# Edits to a minibinder against a Bowmanella RidA family protein

The starting design was a helical minibinder of 82 residues that rested mainly through its fourth helix on a RidA family protein from Bowmanella. All structures and binding effects described here were computed, not measured.

Target sequence: MLKWLVASLFCITLGVGECQSAPNAQVIERKHYAPFEQEIGFSMVSRVGDQLYLSGIVGAGGDVAAQLQSCYQTIGEILADYGTDTRAIIRETIYTLDMEALKKAQDLRKTFFTHGSYPSATWVQVERLYSEELLIEVEVQVLLAEKGEN

Starting binder sequence: RFREEFIESLRDMGYDDIAEAAEEYFDAAEEAENEEERREDYRQMAEYLAENSHKVWYMFMMFLIHYEPKDDDAIREALLRQ

Computed backbone of the complex, before any changes:
Amino acid sequence: MLKWLVASLFCITLGVGECQSAPNAQVIERKHYAPFEQEIGFSMVSRVGDQLYLSGIVGAGGDVAAQLQSCYQTIGEILADYGTDTRAIIRETIYTLDMEALKKAQDLRKTFFTHGSYPSATWVQVERLYSEELLIEVEVQVLLAEKGEN
Amino acid sequence: RFREEFIESLRDMGYDDIAEAAEEYFDAAEEAENEEERREDYRQMAEYLAENSHKVWYMFMMFLIHYEPKDDDAIREALLRQ
């Protein structure tokens, strides 16, 4: 078994531009709504082409149903910043402390998708969210309508 | 500073009217005579923000959670009570 010592490699200072041979050079555009996002190390939205990846959204309210509605009101406002709405959500993940309460809120959740096109979804019960008073967190991925060639 | 960063973020996003209202709530809370009054002032601010924009309310809540003003539970309770 050969041991190649990890030589500190001074490879090099090569050339500008050598790193871009990848065929799908993706531009990641990030949107922040507050400076603390940079301090903690996250972005509310990451955009790659026509896809949006939103950070988990939490909401106000004293119970799961109220917090769920608040989550989707916030999500709707963010989607409006991108000229879209919940029709563009392709993936939904819901984290909750109380799955039975989430199940009882199913009819409420459906009202957020008035066009009847529901996203791919995962619902899971967890022991704790970021703060003790949080009962639910909603994470979505979004596909924006492609404008065509350019 | 929590207050200054929050107000500046509101103005950068174009929510000048909300920023002015928020400053009045912050002033009232900073002049409150006791912790109970200050909690109520922040609770009223949280309700005002939610009625005007859930995105702004979410931003306020994330500010409170991030800065975790341990010496000022009134702000944290305003977020976490309905």
């Amino acid at each position: 078994m050969l041991k190649w010592l990890v030589a500190s490699l001074f490879c090099i200072t090569l050339g500008v531009g050598e790193c871009q041979s990848a065929p799908n050079a993706q531009v990641i555009e990030r949107k922040h709504y507050a400076p603390f996002e940079q301090e903690i190390g996250f972005s509310m939205v990451s955009r790659v082409g026509d896809q949006l990846y939103l950070s988990g959204i939490v909401g106000a309210g004293g119970d799961v149903a109220a917090q769920l509605q608040s989550c989707y009101q916030t999500i709707g406002e963010i989607l409006a910043d991108y000229g879209t709405d919940t029709r563009a959500i392709i993936r939904e993940t819901i984290y909750t402390l109380d799955m039975e309460a989430l199940k009882k809120a199913q009819d409420l959740r459906k009202t957020f998708f008035t066009h009847g096109s529901y996203p791919s979804a995962t619902w899971v019960q967890v022991e704790r969210l970021y703060s003790e008073e949080l009962l639910i967190e909603v994470e979505v991925q979004v596909l924006l309508a492609e404008k065509g060639e350019n | 500073r929590f207050r200054e960063e929050f107000i500046e973020s509101l103005r950068d996003m174009g929510y000048d009217d909300i920023a002015e209202a928020a400053e009045e709530y912050f002033d009232a809370a900073e002049e409150a005579e006791n912790e109970e009054e200050r909690r109520e002032d922040y609770r009223q601010m949280a309700e005002y923000l939610a009625e005007n924009s859930h995105k702004v309310w979410y931003m306020f809540m994330m500010f409170l959670i991030h800065y975790e003003p341990k010496d000022d539970d009134a702000i944290r309770e305003a977020l976490l009570r309905q």

At the beginning of helix 4, binder H54 and K55 met the target helix bearing Q73, E77 and D81. Binder Y58 sat among target M44, I57, V58 and T74, while binder M62, F63 and H66 gathered around target F36. On the flanks, helix 1 touched target Y33 and P35, and helix 5 reached target E133.

Each round edited the baseline, meaning the best binder up to that point, and was compared with it.

## Round 1: I65S, R76I, L80K

Predicted affinity decreased with I65S, R76I and L80K, and the edits were dropped. In the baseline, binder I65 lay against target Y130, while binder R76 formed a salt bridge with target E133 and binder L80 leaned on the same glutamate. The variant could not be placed reliably. Removing a nonpolar contact and a charge pair together may explain the decrease.

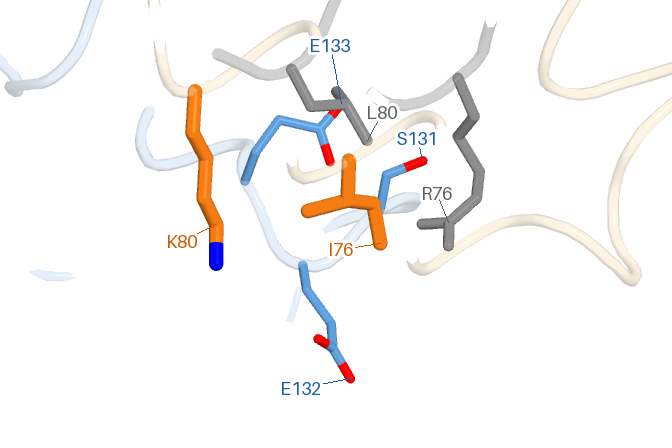
Binder edits L80K and R76I near target S131, E132 and E133, with old side chains gray, new ones orange and target residues blue. These views use one predicted model apiece and draw its polar contacts as dashes; only those that persist from model to model count as bonds in the text.

## Round 2: Y58A, M59I

Y58A and M59I lowered predicted affinity and were discarded. Binder Y58 had filled a largely nonpolar site and hydrogen-bonded to the backbone of target G56, while binder M59 touched target Y33 and A34. No dependable pose emerged, but alanine would probably leave much of the tyrosine's space empty.

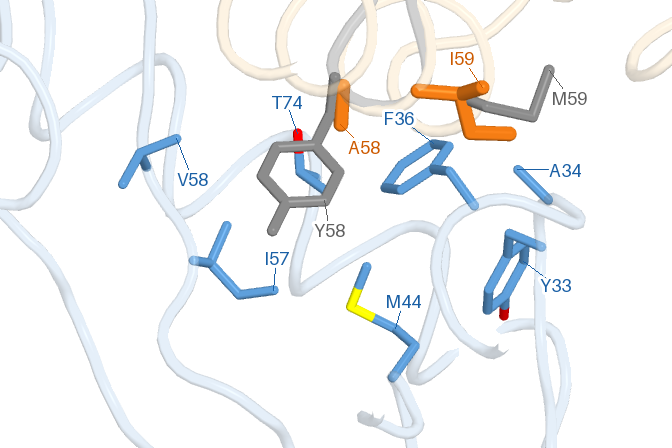
Y58A and M59I with target Y33, A34, M44, I57, V58 and T74.

## Round 3: K55Y, Y58W, M59L

With K55Y, Y58W and M59L, predicted affinity was about unchanged, so the baseline stood. Binder Y55 exchanged the lysine's salt bridge with target D81 for a hydrogen bond to target Y33. Binder W58 contacted target Y33, M44 and T74 and bonded to the backbone of target V58, while binder L59 retained only target Y33. The site apparently had room for a larger ring, and gains may have balanced losses.

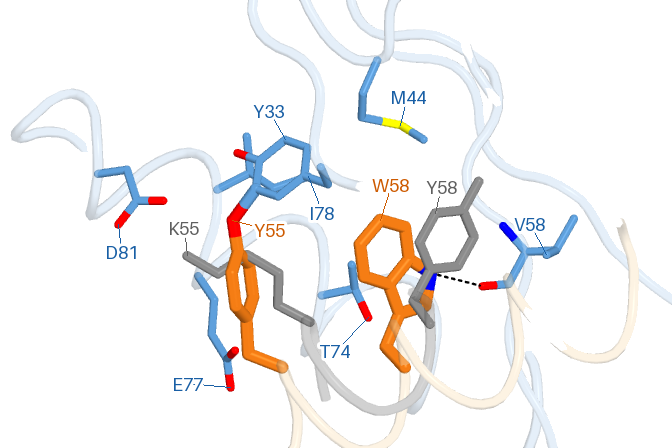
K55Y and Y58W with target Y33, M44, V58, E77 and D81.

## Round 4: S53A, W57F, I65D

A decrease in predicted affinity followed S53A, W57F and I65D, and none was kept. Binder S53, just before helix 4, had hydrogen-bonded to target E77, and binder W57 had covered target G59 and A60. The variant's placement was uncertain. Alanine lacks the bonding hydroxyl, and aspartate would put a charge where isoleucine met target Y130, so either could have contributed.

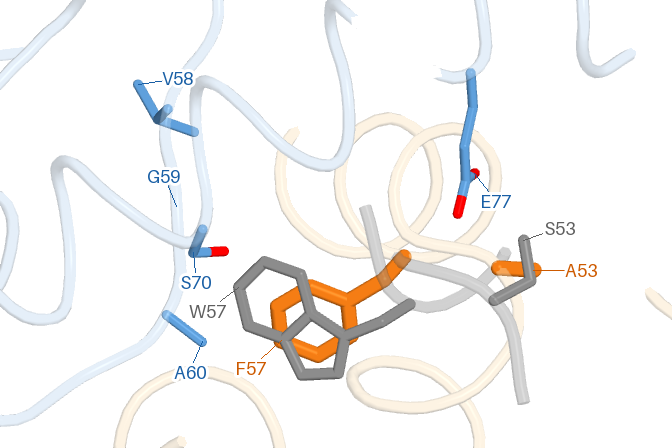
W57F and S53A with target G59, A60 and E77.

## Round 5: H54Y, L80I

H54Y and L80I left predicted affinity essentially level and were not adopted. Binder Y54 reproduced the histidine's contacts with target Q73, T74 and E77. Binder I80 stayed against target E133, reached target L134 and formed a main-chain hydrogen bond with target G61. Binder E5 also ceased to lie near the like-charged target E39. These seemingly helpful changes brought no evident benefit.

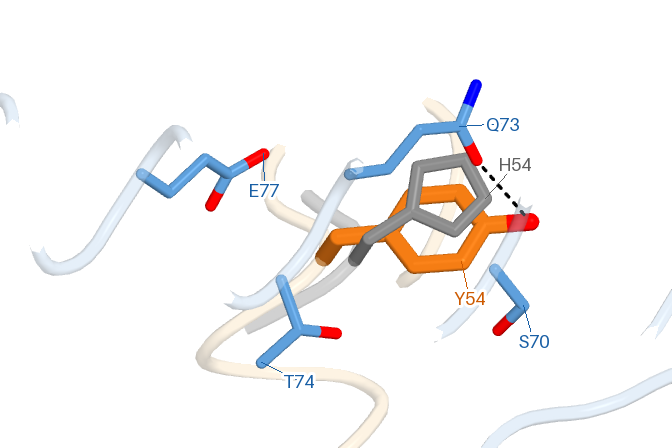
H54Y with target S70, Q73, T74 and E77.

## Round 6: H54Q, F63K

H54Q combined with F63K decreased predicted affinity, leaving the baseline in place. Both edits removed rings from helix 4: binder H54 had rested on target Q73 and T74, and binder F63 on target P35 and F36. A charged lysine plausibly suited the latter, nonpolar patch poorly, though there was no trustworthy pose to confirm it.

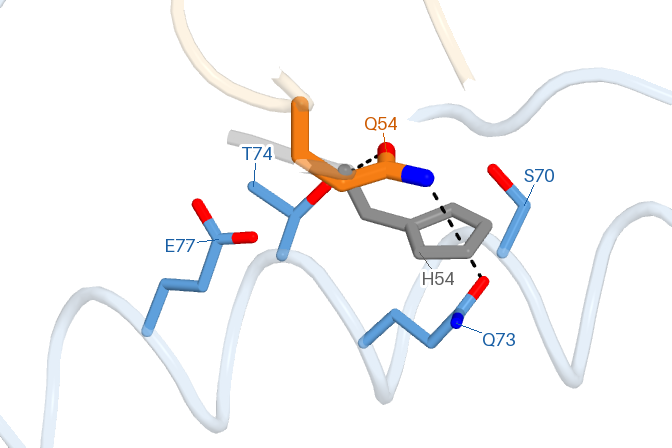
H54Q with target S70, Q73, T74 and E77.

## Round 7: E5S, Y58P

After E5S and Y58P, predicted affinity fell, and the pair was rejected. Serine removed the binder's negative charge near target E39, but proline took away the ring that met target M44, I57, V58 and T74. Lacking a backbone amide hydrogen, proline may also have distorted helix 4. The variant's own contacts could not be established.

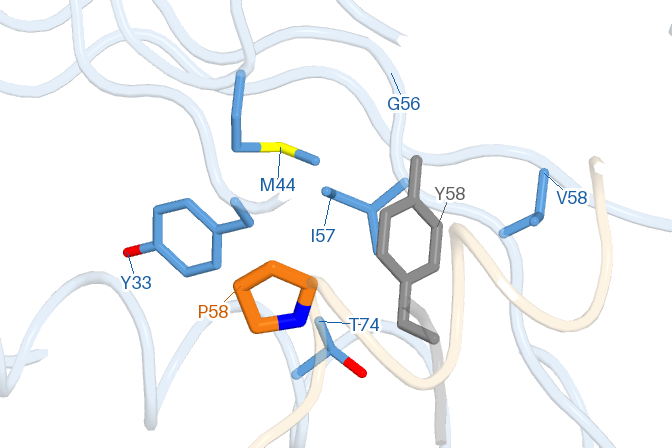
Y58P, with the variant laid onto the earlier design's pose, near target M44, G56, I57, V58 and T74.

## Round 8: E5D, H54Y, W57L

E5D, H54Y and W57L produced a large increase in predicted affinity, and this variant became the baseline. The shorter binder D5 no longer sat near target E39. Binder Y54 gave up the hydrogen bond to target Q73 but spread over target S70, Q73 and T74, with backbone hydrogen bonds to target T74 and E77. Binder L57 only grazed target A60, which binder M61 now reached, and binder L80 gained a main-chain bond to target G62.

H54Y and relief of the charge repulsion had both occurred in round 5 without a gain. Replacing the bulky tryptophan may therefore have let its neighbors settle against the target loop, although no edit was tested alone.

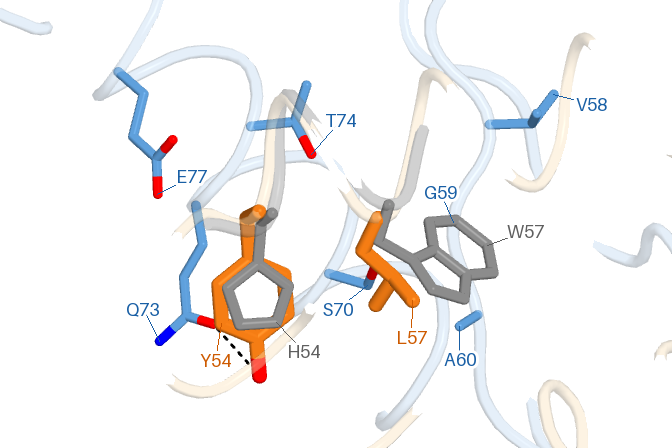
H54Y and W57L with target G59, A60, S70, Q73, T74 and E77.

## Round 9: K55I, H66L, L79Y

Predicted affinity declined with K55I, H66L and L79Y, which were set aside. Binder I55 still touched target Y33, E77 and I78 but lost the salt bridge to target D81. Binder L66 kept target F36 and I40 and added target Y130. In helix 5, binder Y79 only brushed target A60 and G61, losing the leucine's main-chain bond to the latter. Either lost polar interaction could have mattered.

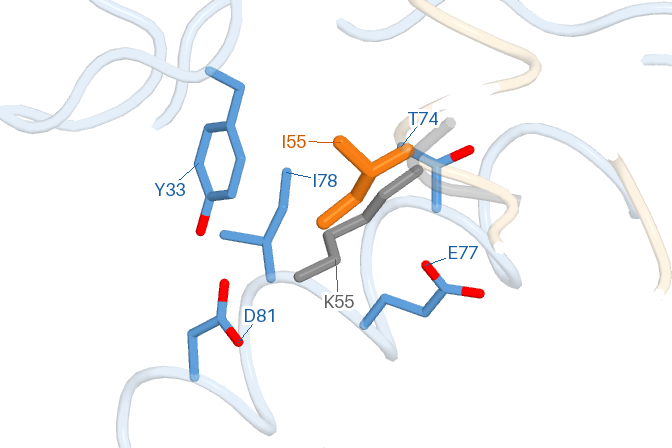
K55I with target Y33, E77, I78 and D81.

## Round 10: E24G, Y58F, Y67Q

E24G, Y58F and Y67Q sharply decreased predicted affinity and were not retained. Binder F58 kept the tyrosine's contacts, whereas binder Q67 lost the contact with target F36. Binder position 24 had no consistent target contact before or after, but glycine there could have destabilized helix 2. The decrease cannot be assigned to the missing hydroxyl at position 58 in particular.

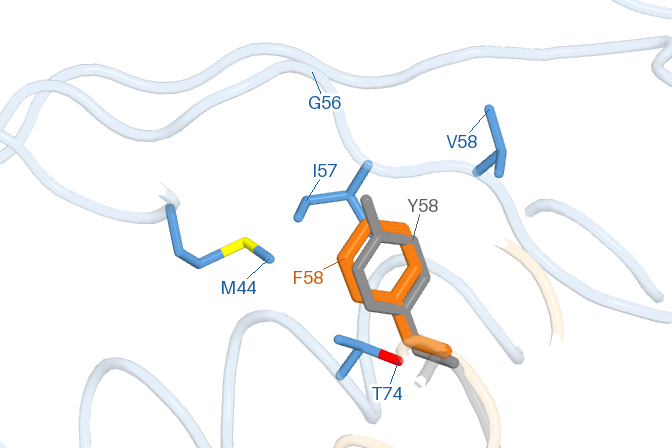
Y58F with target M44, G56, I57, V58 and T74.

## Round 11: Y58H, L79V

Pairing Y58H with L79V reduced predicted affinity, so the baseline held. Binder H58 preserved the tyrosine's packing and added a hydrogen bond to the backbone of target V58. Binder V79 scarcely reached target A60, and helix 5 lost its main-chain bonds to target G61 and G62. As in round 9, replacing the leucine may have loosened the hold on this loop.

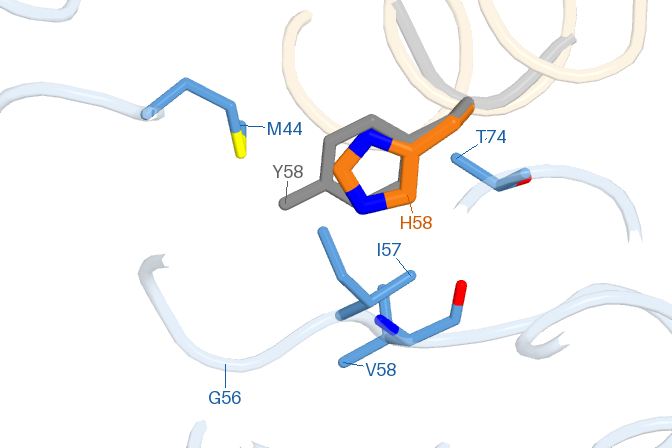
Y58H with target M44, G56, I57, V58 and T74.

## Round 12: S9G, Y54T, R76Y

A large decrease in predicted affinity came with S9G, Y54T and R76Y, and all were dropped. Binder S9 had only skimmed target Y33 and P35. The other edits removed more substantial features: the ring lying along target S70, Q73 and T74, and the charge paired with target E133. Those losses were plausible causes, but no reliable complex was obtained.

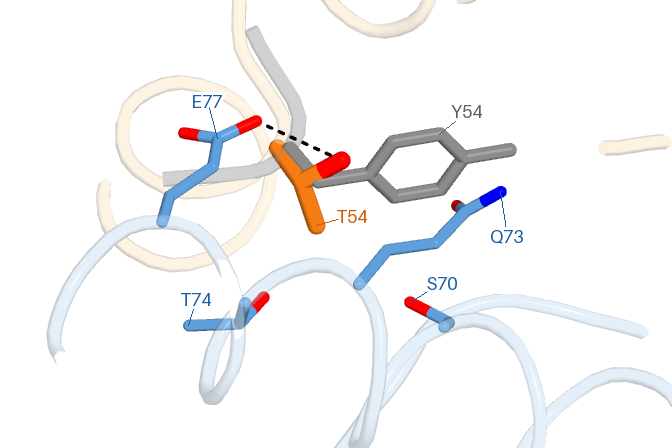
Y54T with target S70, Q73, T74 and E77.

## Round 13: Y54D, Q82K

With Y54D and Q82K, predicted affinity dropped steeply, and the variant was discarded. The binder's terminal Q82 had touched target A60, and binder Y54 had covered part of the target helix. The new contacts were unresolved, but aspartate would both shrink that coverage and bring a negative charge near target E77.

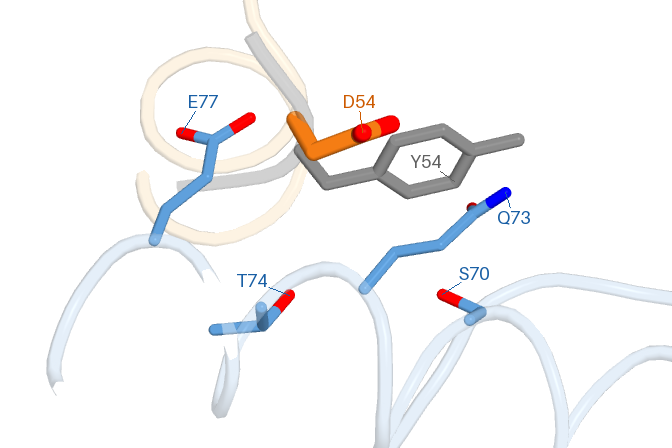
Y54D with target S70, Q73, T74 and E77.

## Round 14: L57V, M62Y, R76Q

L57V, M62Y and R76Q greatly decreased predicted affinity and were abandoned. No convincing pose was found. Flexible binder M62 had fitted among target F36, F42 and M44, where a rigid tyrosine might clash. Binder Q76 could not keep the salt bridge to target E133. Binder L57 had made little contact, though valine is generally less favorable in a helix.

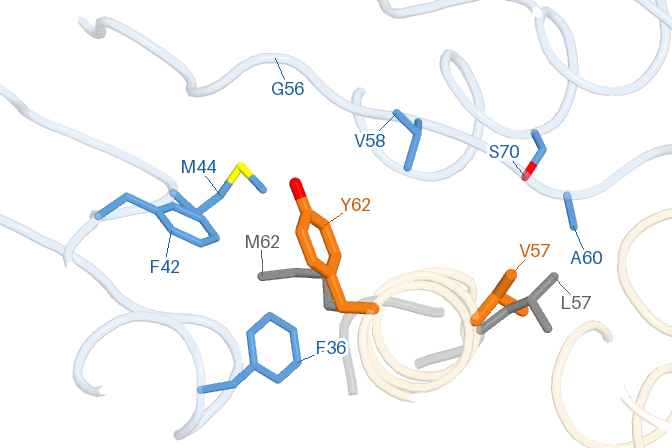
M62Y and L57V with target F36, F42, M44 and A60.

## Round 15: M13E, Y58H

Predicted affinity increased with M13E and Y58H, and both were carried forward. In helix 1, binder E13 kept the methionine's contact with target Y33 and added a salt bridge to target K31. Binder H58 touched the same residues as the tyrosine, and binder H66 gained contact with target Y130. Because Y58H had accompanied a decrease in round 11, the new charge pair was the likelier contributor, though it was not isolated.

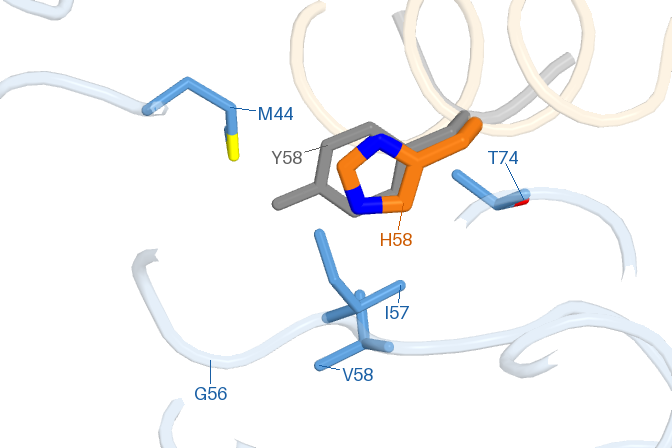
Y58H among target M44, G56, I57, V58 and T74.

## Round 16: K55L, M61V, Q82S

K55L, M61V and Q82S raised predicted affinity and entered the baseline. Binder L55 stayed against target Y33, E77 and I78 without the salt bridge to target D81, suggesting that this bridge was dispensable. Binder V61 kept target A60 but lost target V58 and G59, and binder S82 shifted from target A60 to faint contact with target G61 and G62.

Meanwhile, binder H58 left target M44 and hydrogen-bonded to the backbone of target V58, a residue that binder M62 now also touched. Binder H66 gained a hydrogen bond to target Y130. The benefit may have come from this resettling of helix 4.

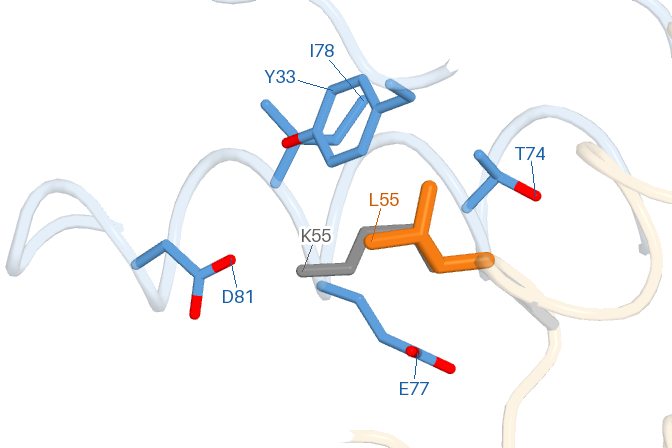
K55L with target Y33, E77, I78 and D81.

## The resulting design and what the target favors

The round 16 variant was the best overall, with predicted affinity far above that of the start. It carried E5D, M13E, H54Y, K55L, W57L, Y58H, M61V and Q82S.

Final binder sequence: RFREDFIESLRDEGYDDIAEAAEEYFDAAEEAENEEERREDYRQMAEYLAENSYLVLHMFVMFLIHYEPKDDDAIREALLRS

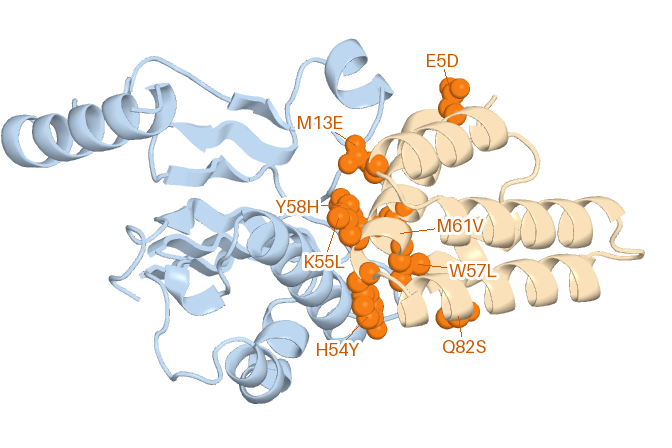
The whole final complex, with the target pale blue, the binder pale orange and side chains that differ from the start as orange spheres.

Because edits always came in groups, preferences at single positions are inferences. The predictions favor an interface carried by helix 4, with tyrosine at binder position 54 against target S70 and Q73, and a ring able to donate a hydrogen bond at binder position 58. They favor moderately sized aliphatic residues at binder positions 55, 57 and 61. Nonpolar or aromatic side chains suit the patch around target F36 and Y130, as supplied by binder M62, F63, I65, H66 and Y67.

On the flanks, the predictions favor complementary charges, with binder E13 facing target K31 and binder R76 facing target E133, along with binder L79 beside the target loop at G61. They argue against losing the rings at binder positions 54, 58, 63 and 67, placing polar residues at 65 or tyrosine at 62, replacing binder R76 or L79, and introducing glycine or proline into the helices.